# Designing a minibinder for a Macrococcus nuclear transport factor 2 family protein

The target is a nuclear transport factor 2 family protein from Macrococcus.

Target sequence: MAYINFIMGWKNQDLQVLKEICDPGLKVFFVDSDNQQIEYDYHQFINLLDIRFQNVQDWQFDIINRYNRYDEELILSNVTRENSQQELIEPLAFCIFTFKKSKEPKLIRMYMETKLNQQKY

Starting binder: MEEEESEEELRRILDLFLEKTIPDILQSPDLSLSAFETFIESAFDIIDFLKEESEELGEEFFEKLESEVEERVKNNPEFKEIFEKVKERYQ

Co-folded model of the target and the binder:
């Protein structure tokens, strides 16, 4: 299943697995708590992950829900990372991963935001 | 993977988007057409998800999204065309 392989690839910081699961037409929309917005295409997203994976980190995916459409699967997840002492070192991110279910399931869209952190204040 | 808390979590997601995310993104002067399309696609993903759990919540989000988008697109036919294109895919 594409989403399990994607999450494991991310948690293992295995860029090759992620390169294979991400569709070449992938669009990632990211917005932070300061309303800095950016869209990444496939190559920009892989490069971002390559940079992030320079340090070993403990990534956690807390699946909120899964929704299946005819040929797509949506995964709603909170994502955090922790240092070696299991302390959170990144703001909570809310993510939607959209996978196209085909012979080779691919991630085709990703939404990510950290605005939930503002609501705690 | 029980959905016992789904209604409360769906309301939290809805409130986040309605009160912060949609207004902030749609008011951004730097929002490109491609980023707008990707955002609107993600918003409709959420609408479908909400409707699966609660038709009322999905419709509430859709109505608010459409209202907020109307202000952004009223003077920009390219943004309007993208919104209508995505909306048709999510009928």
């Amino acid at each position: 299943m594409a989403y399990i392989n994607f999450i494991m690839g991310w948690k293992n910081q295995d860029l090759q697995v992620l390169k294979e699961i991400c569709d070449p037409g992938l669009k990632v929309f990211f917005v932070d708590s300061d309303n800095q917005q950016i869209e990444y295409d496939y190559h920009q997203f892989i490069n971002l992950l390559d940079i992030r994976f320079q340090n070993v980190q403990d990534w956690q995916f807390d699946i909120i829900n899964r929704y299946n459409r005819y040929d797509e699967e949506l995964i709603l997840s909170n994502v955090t990372r922790e240092n070696s002492q299991q302390e959170l070192i990144e703001p909570l991110a809310f993510c939607i991963f959209t996978f196209k279910k085909s012979k080779e399931p691919k991630l085709i869209r990703m939404y990510m935001e950290t605005k939930l952190n503002q609501q705690k204040y | 993977m029980e959905e016992e808390e789904s209604e409360e979590e769906l309301r939290r997601i809805l409130d986040l988007f309605l009160e912060k995310t949609i207004p902030d993104i749609l008011q951004s002067p730097d929002l490109s057409l491609s980023a707008f399309e990707t955002f609107i696609e993600s918003a409709f993903d959420i609408i479908d998800f909400l409707k699966e759990e609660s038709e009322e919540l999905g419709e509430e989000f859709f109505e608010k999204l459409e209202s907020e988008v109307e202000e952004r697109v009223k003077n920009n036919p390219e943004f309007k065309e993208i919104f209508e294109k995505v909306k048709e895919r999510y009928q």

Every structure and binding effect described here is computed, not measured.

## Helix 1 and the contacts with target Glu39 and Arg109

The first variant is Asp15Leu, at a binder helix 1 position with no steady target contact. If it is applied, predicted binding goes down. Leu15 finds no partner either, and although binder Ile13 gains target Leu116, the contacts don't explain the decline.

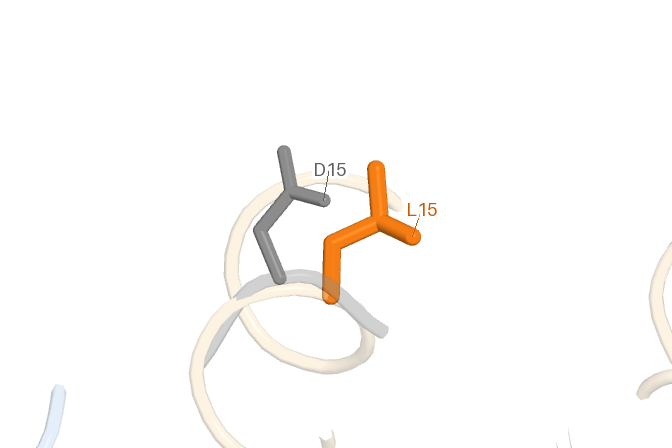
Asp15Leu, with no target residue near enough to draw; close-ups show old side chains in gray, new ones in orange and target residues in blue. Dashes in these pictures mark polar contacts in a single prediction; only those that persist from model to model count as bonds in the text.

Ser34Asp + Thr38Ala changes two helix 2 residues that hydrogen-bond to target Glu39, with Thr38 also resting against target Lys27 and Arg109. Given this pair, the binder is predicted to bind far worse. The model cannot place it reliably. Asp34 might repel Glu39, and alanine has no hydroxyl to offer, but the two effects can't be separated.

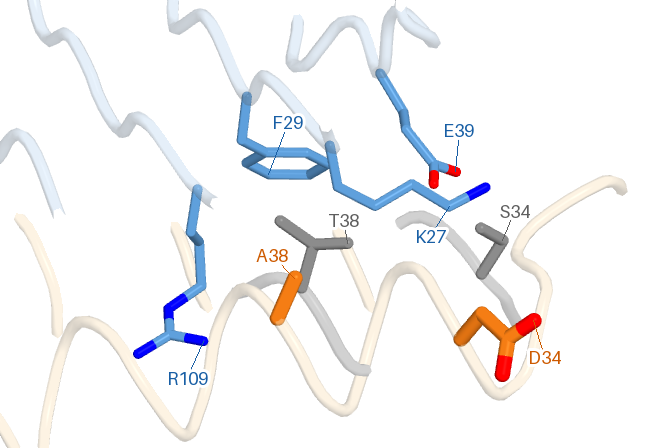
Ser34Asp + Thr38Ala with target Lys27, Phe29, Glu39 and Arg109.

Tyr90Leu replaces a helix 4 ring that lies against target Arg69 and hydrogen-bonds to target Arg109. With it in place, the binder is expected to bind far worse. No trustworthy pose emerges. Leucine lacks tyrosine's flat face and hydroxyl, which probably suit these arginines.

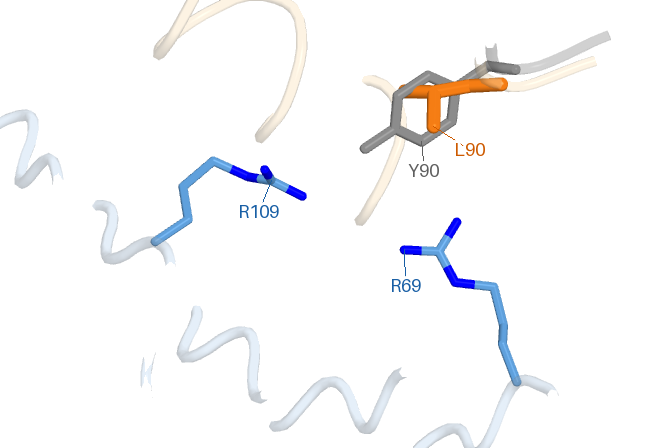
Tyr90Leu with target Arg69 and Arg109.

Thr38Trp enlarges the binder residue that meets target Lys27, Glu39 and Arg109. With it installed, the model predicts a greatly inferior binder. Its placement is again uncertain. The indole may be too bulky for a site where threonine's small hydroxyl reaches Glu39.

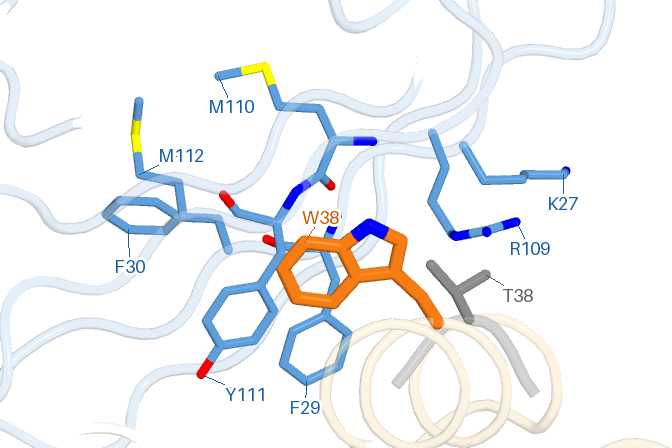
Thr38Trp, laid onto the earlier design's pose, with target residues including Lys27, Phe29, Arg109 and Tyr111.

## The target's C-terminal stretch and Tyr67

Leu16Glu + Lys20Glu alters helix 1, where Leu16 touches target Leu116 and Lys20 touches target Lys115 and Gln119. Predicted binding afterward is about the same. Glu16 still meets Leu116, while Glu20 stays against Lys115 and makes a hydrogen bond to it involving backbone. This edge seems to tolerate acids, though the replacements could offset each other. The starting design remains the incumbent, the best so far.

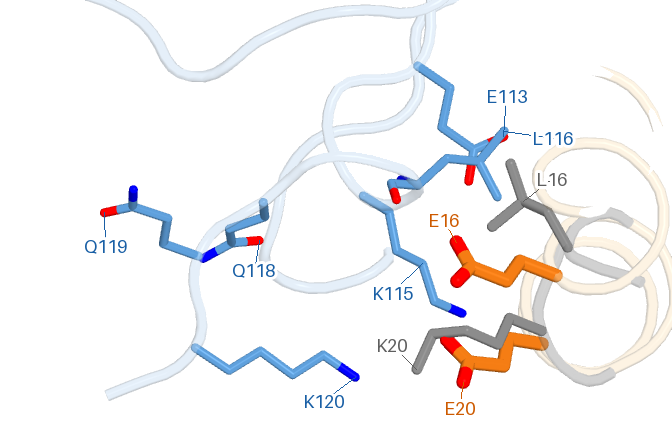
Leu16Glu + Lys20Glu with target residues including Glu113, Lys115, Leu116 and Gln119.

Glu52Ser shortens a helix 2 residue that leans on target Tyr67. As a result, predicted affinity is gained, and this variant becomes the incumbent. Ser52 keeps the Tyr67 contact. Elsewhere, binder Ile13 picks up target Lys115, while binder Leu16, Asp24 and Ser28 lose, respectively, a contact with target Leu116, a salt bridge to Lys115 and a hydrogen bond to Gln37. These shifts don't explain the gain, but a long acid appears unnecessary here.

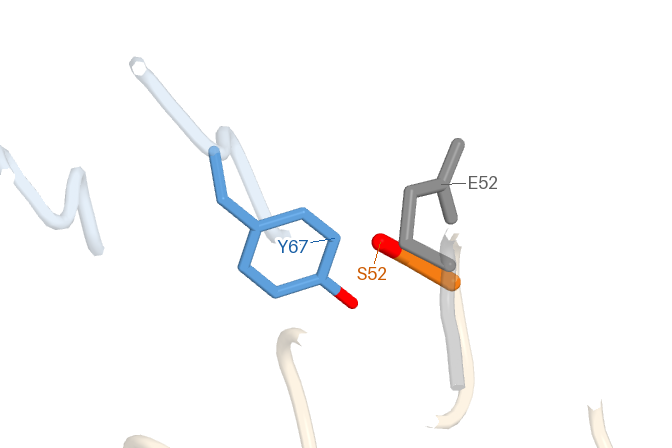
Glu52Ser with target Tyr67.

Leu16His changes a binder residue that now has no steady target contact. If it is applied, computed binding goes up, and the new incumbent carries His16 and Ser52. The histidine hydrogen-bonds to target Glu113 and sits against target Leu116. Its ring probably suits this mixed surface because it can both cover a nonpolar side chain and donate a hydrogen bond to an acid.

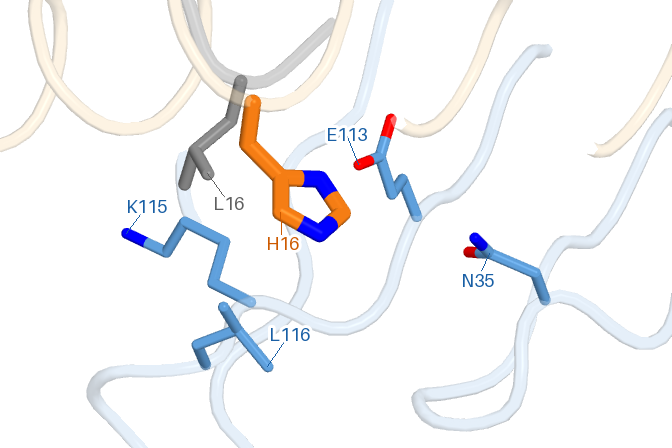
Leu16His with target Asn35, Glu113, Lys115 and Leu116.

## Around target Arg69 and Arg109

Tyr90Ala removes the binder ring that, in the incumbent, rests on target Arg69 and hydrogen-bonds to Arg69 and Arg109. Given this replacement, the binder is predicted to bind worse. Ala90 makes no lasting contact, and small gains along helix 1 apparently don't compensate. Together with the leucine result, this suggests that tyrosine's polar, aromatic side chain matters.

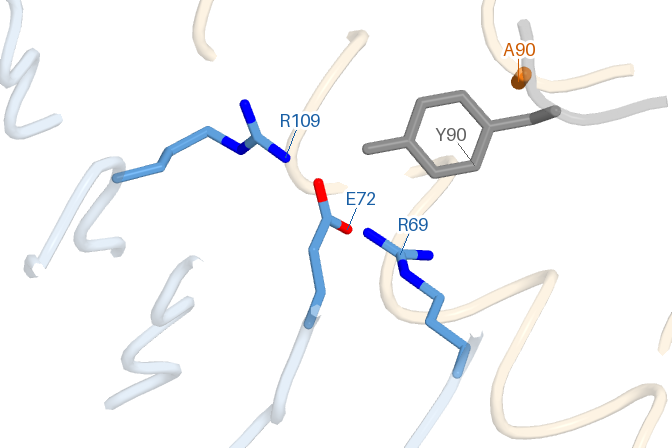
Tyr90Ala with target Arg69, Glu72 and Arg109.

Glu41Ile replaces a helix 2 acid that lies along target Arg109 and forms a salt bridge with it. With it in place, the binder is expected to bind less well. Ile41 still touches Arg109, without the charge pairing. Binder Thr38 also loses target Lys27, and binder Asp45 and Tyr90 lose hydrogen bonds to target Thr98 and Arg109. Isoleucine's branching next to the backbone may unsettle these neighbors, so charge need not be the cause.

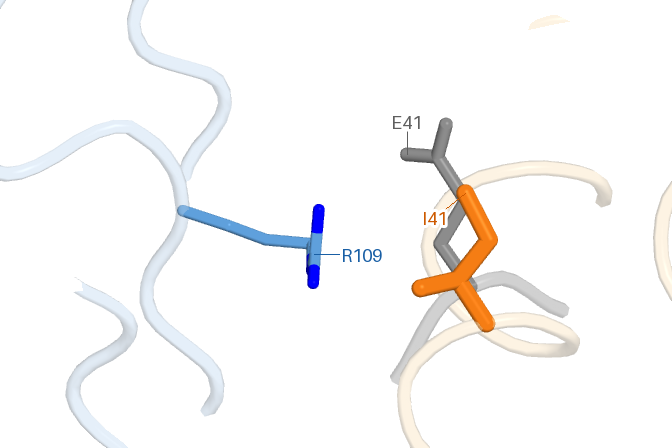
Glu41Ile with target Arg109.

Asp45Gln neutralizes a helix 2 residue that salt-bridges to target Arg69 and Arg109, hydrogen-bonds to Thr98, touches Leu74 and sits near the like-charged Glu72. With it installed, the binder is predicted to be far inferior. Gln45 keeps Leu74 and Thr98 and adds a backbone-mediated hydrogen bond with target Tyr67, but the salt bridges vanish. Pairing with the arginines probably outweighs any repulsion from Glu72.

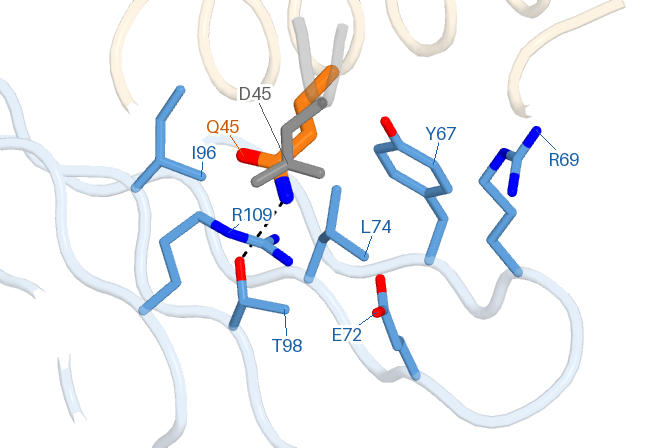
Asp45Gln with target residues including Arg69, Glu72, Leu74, Thr98 and Arg109.

## The edges of the interface

Arg12Gln + Ser34Asn changes binder Arg12, which just grazes target Asn117, and binder Ser34, which hydrogen-bonds to target Glu39. Computed binding afterward is weaker. Gln12 has no stable partner, and Asn34 only brushes target Lys27 and Glu39. The lost hydrogen bond is a plausible cause, consistent with the Asp34 variant, but neither variant isolates position 34.

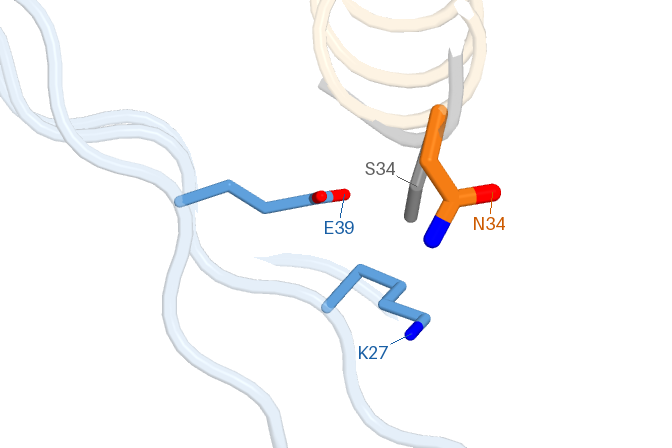
Ser34Asn with target Lys27 and Glu39.

Glu9Asp shortens a helix 1 acid that forms a salt bridge with target Lys115. As a result, predicted affinity is essentially neither gained nor lost, and the incumbent keeps Glu9. Asp9 makes no steady contact, which suggests that this peripheral salt bridge contributes little.

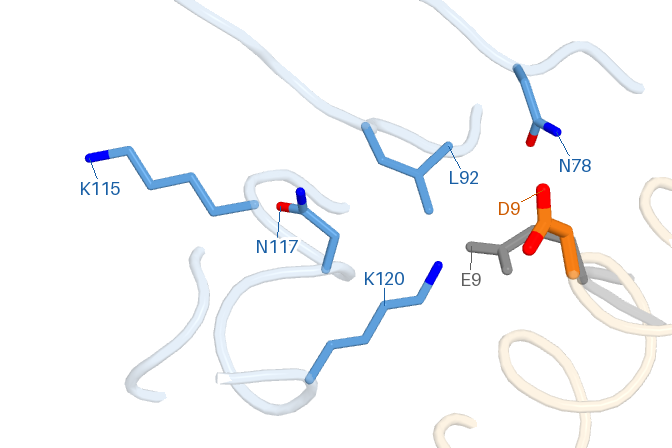
Glu9Asp with target residues including Lys115, Asn117 and Lys120.

## Helix 2 against the target's sheet, and the binder's N-terminus

Asp48Glu lengthens the helix 2 acid that salt-bridges to target Arg69. If it is applied, predicted binding goes down. Glu48 keeps the bridge and adds contact with target Tyr67 and Arg69, while binder Thr38 loses target Phe29. The longer chain may nudge the helix out of position, though the contacts give no clear explanation.

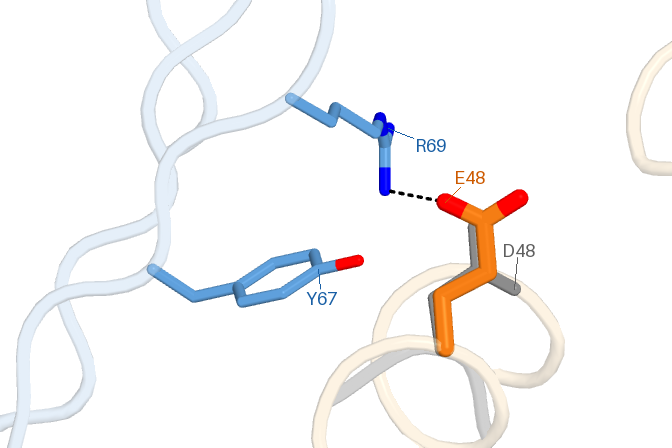
Asp48Glu with target Tyr67 and Arg69.

Asp45Glu keeps the charge of the binder residue that links target Arg69 and Arg109 and also meets Leu74 and Thr98. Given this replacement, the binder is predicted to bind far worse. Glu45 retains Arg109, Leu74 and Thr98 and stays near Glu72, but its bridge to Arg69 is gone, as is binder Tyr90's hydrogen bond to that arginine. Taken with Gln45, this implies that the site needs aspartate's short reach as well as, probably, its charge.

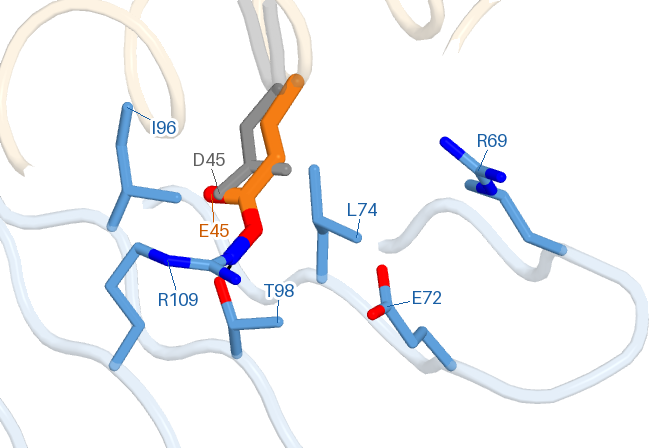
Asp45Glu with target Arg69, Glu72, Leu74, Ile96, Thr98 and Arg109.

Glu41Leu + Asp48Thr replaces the binder acids that pair with target Arg109 and Arg69, respectively. With these in place, the binder is expected to bind better, and it becomes the incumbent. Leu41 lies along Arg109. Thr48 hydrogen-bonds to Arg69 and nestles against target Tyr67, Arg69 and Leu74, while binder Arg12 gains a hydrogen bond to the backbone of target Leu116.

Threonine's methyl and hydroxyl plausibly suit this partly nonpolar patch, and leucine fits a helix more easily than isoleucine. Neither replacement can be credited alone, but the salt bridges they remove appear dispensable.

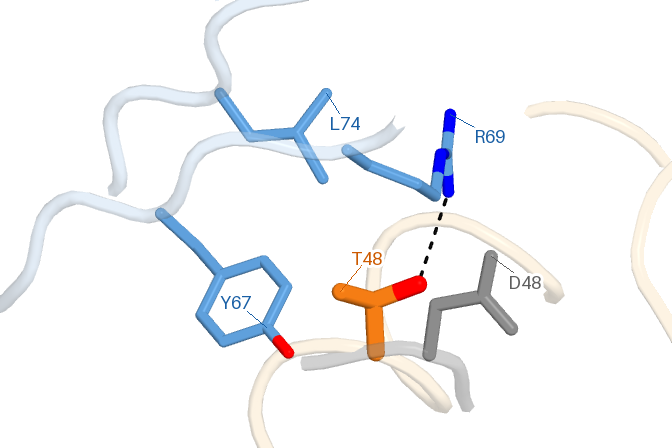
Asp48Thr with target Tyr67, Arg69 and Leu74.

Glu2Thr changes a residue at the start of binder helix 1 with no steady target contact. With it installed, the model predicts an inferior binder, so Glu2 stays. Thr2 also has no partner, and binder Arg12 loses its hydrogen bond to the target Leu116 backbone. Nothing at position 2 itself accounts for the result.

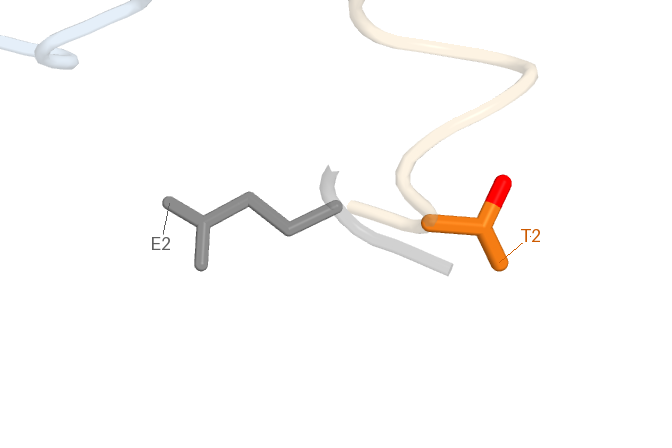
Glu2Thr, with the old binder laid onto the new pose and no target residue near enough to draw.

## What the target wants from a binder

The best design carries Leu16His + Glu41Leu + Asp48Thr + Glu52Ser. It is predicted to bind far better than the start, and its interface is modelled with confidence.

Final binder: MEEEESEEELRRILDHFLEKTIPDILQSPDLSLSAFETFILSAFDIITFLKSESEELGEEFFEKLESEVEERVKNNPEFKEIFEKVKERYQ

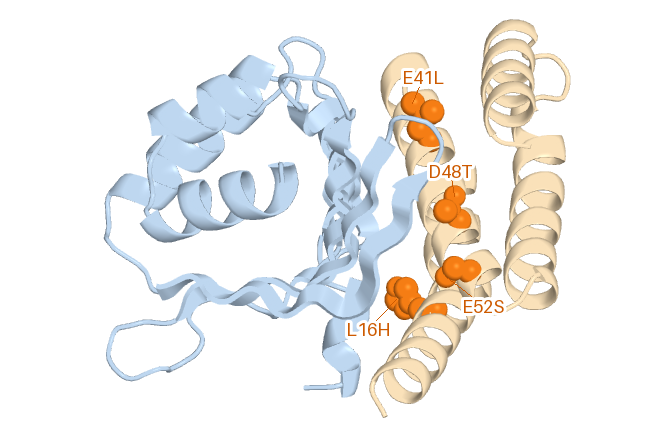
The final complex, with the target in pale blue, the binder in pale orange and side chains that differ from the start as orange spheres.

The predictions most clearly favor aspartate at binder position 45, between target Arg69 and Arg109, and tyrosine at 90, which in the final model rests on Arg69 and hydrogen-bonds to target Glu72. Nearby, they favor leucine at 41 together with threonine at 48, and serine at 52 beside target Tyr67. Small hydroxyl side chains at 34 and 38 appear to suit target Glu39, and histidine at 16 suits target Glu113 and Leu116.

Binder Ile13, Phe17, Ile25, Phe39, Ile46 and Phe49 supply nonpolar contact with target residues including Phe29, Leu76, Phe94, Ile96 and Tyr111, although no variant tests them.

The predictions argue against longer side chains at 45, glutamate at 48, great bulk at 38, isoleucine at 41 and aliphatic residues at 90. Even positions without target contacts, such as 2 and 15, are not automatically free to change. Overall, the predictions favor side chains of the right length and shape over simply keeping every salt bridge.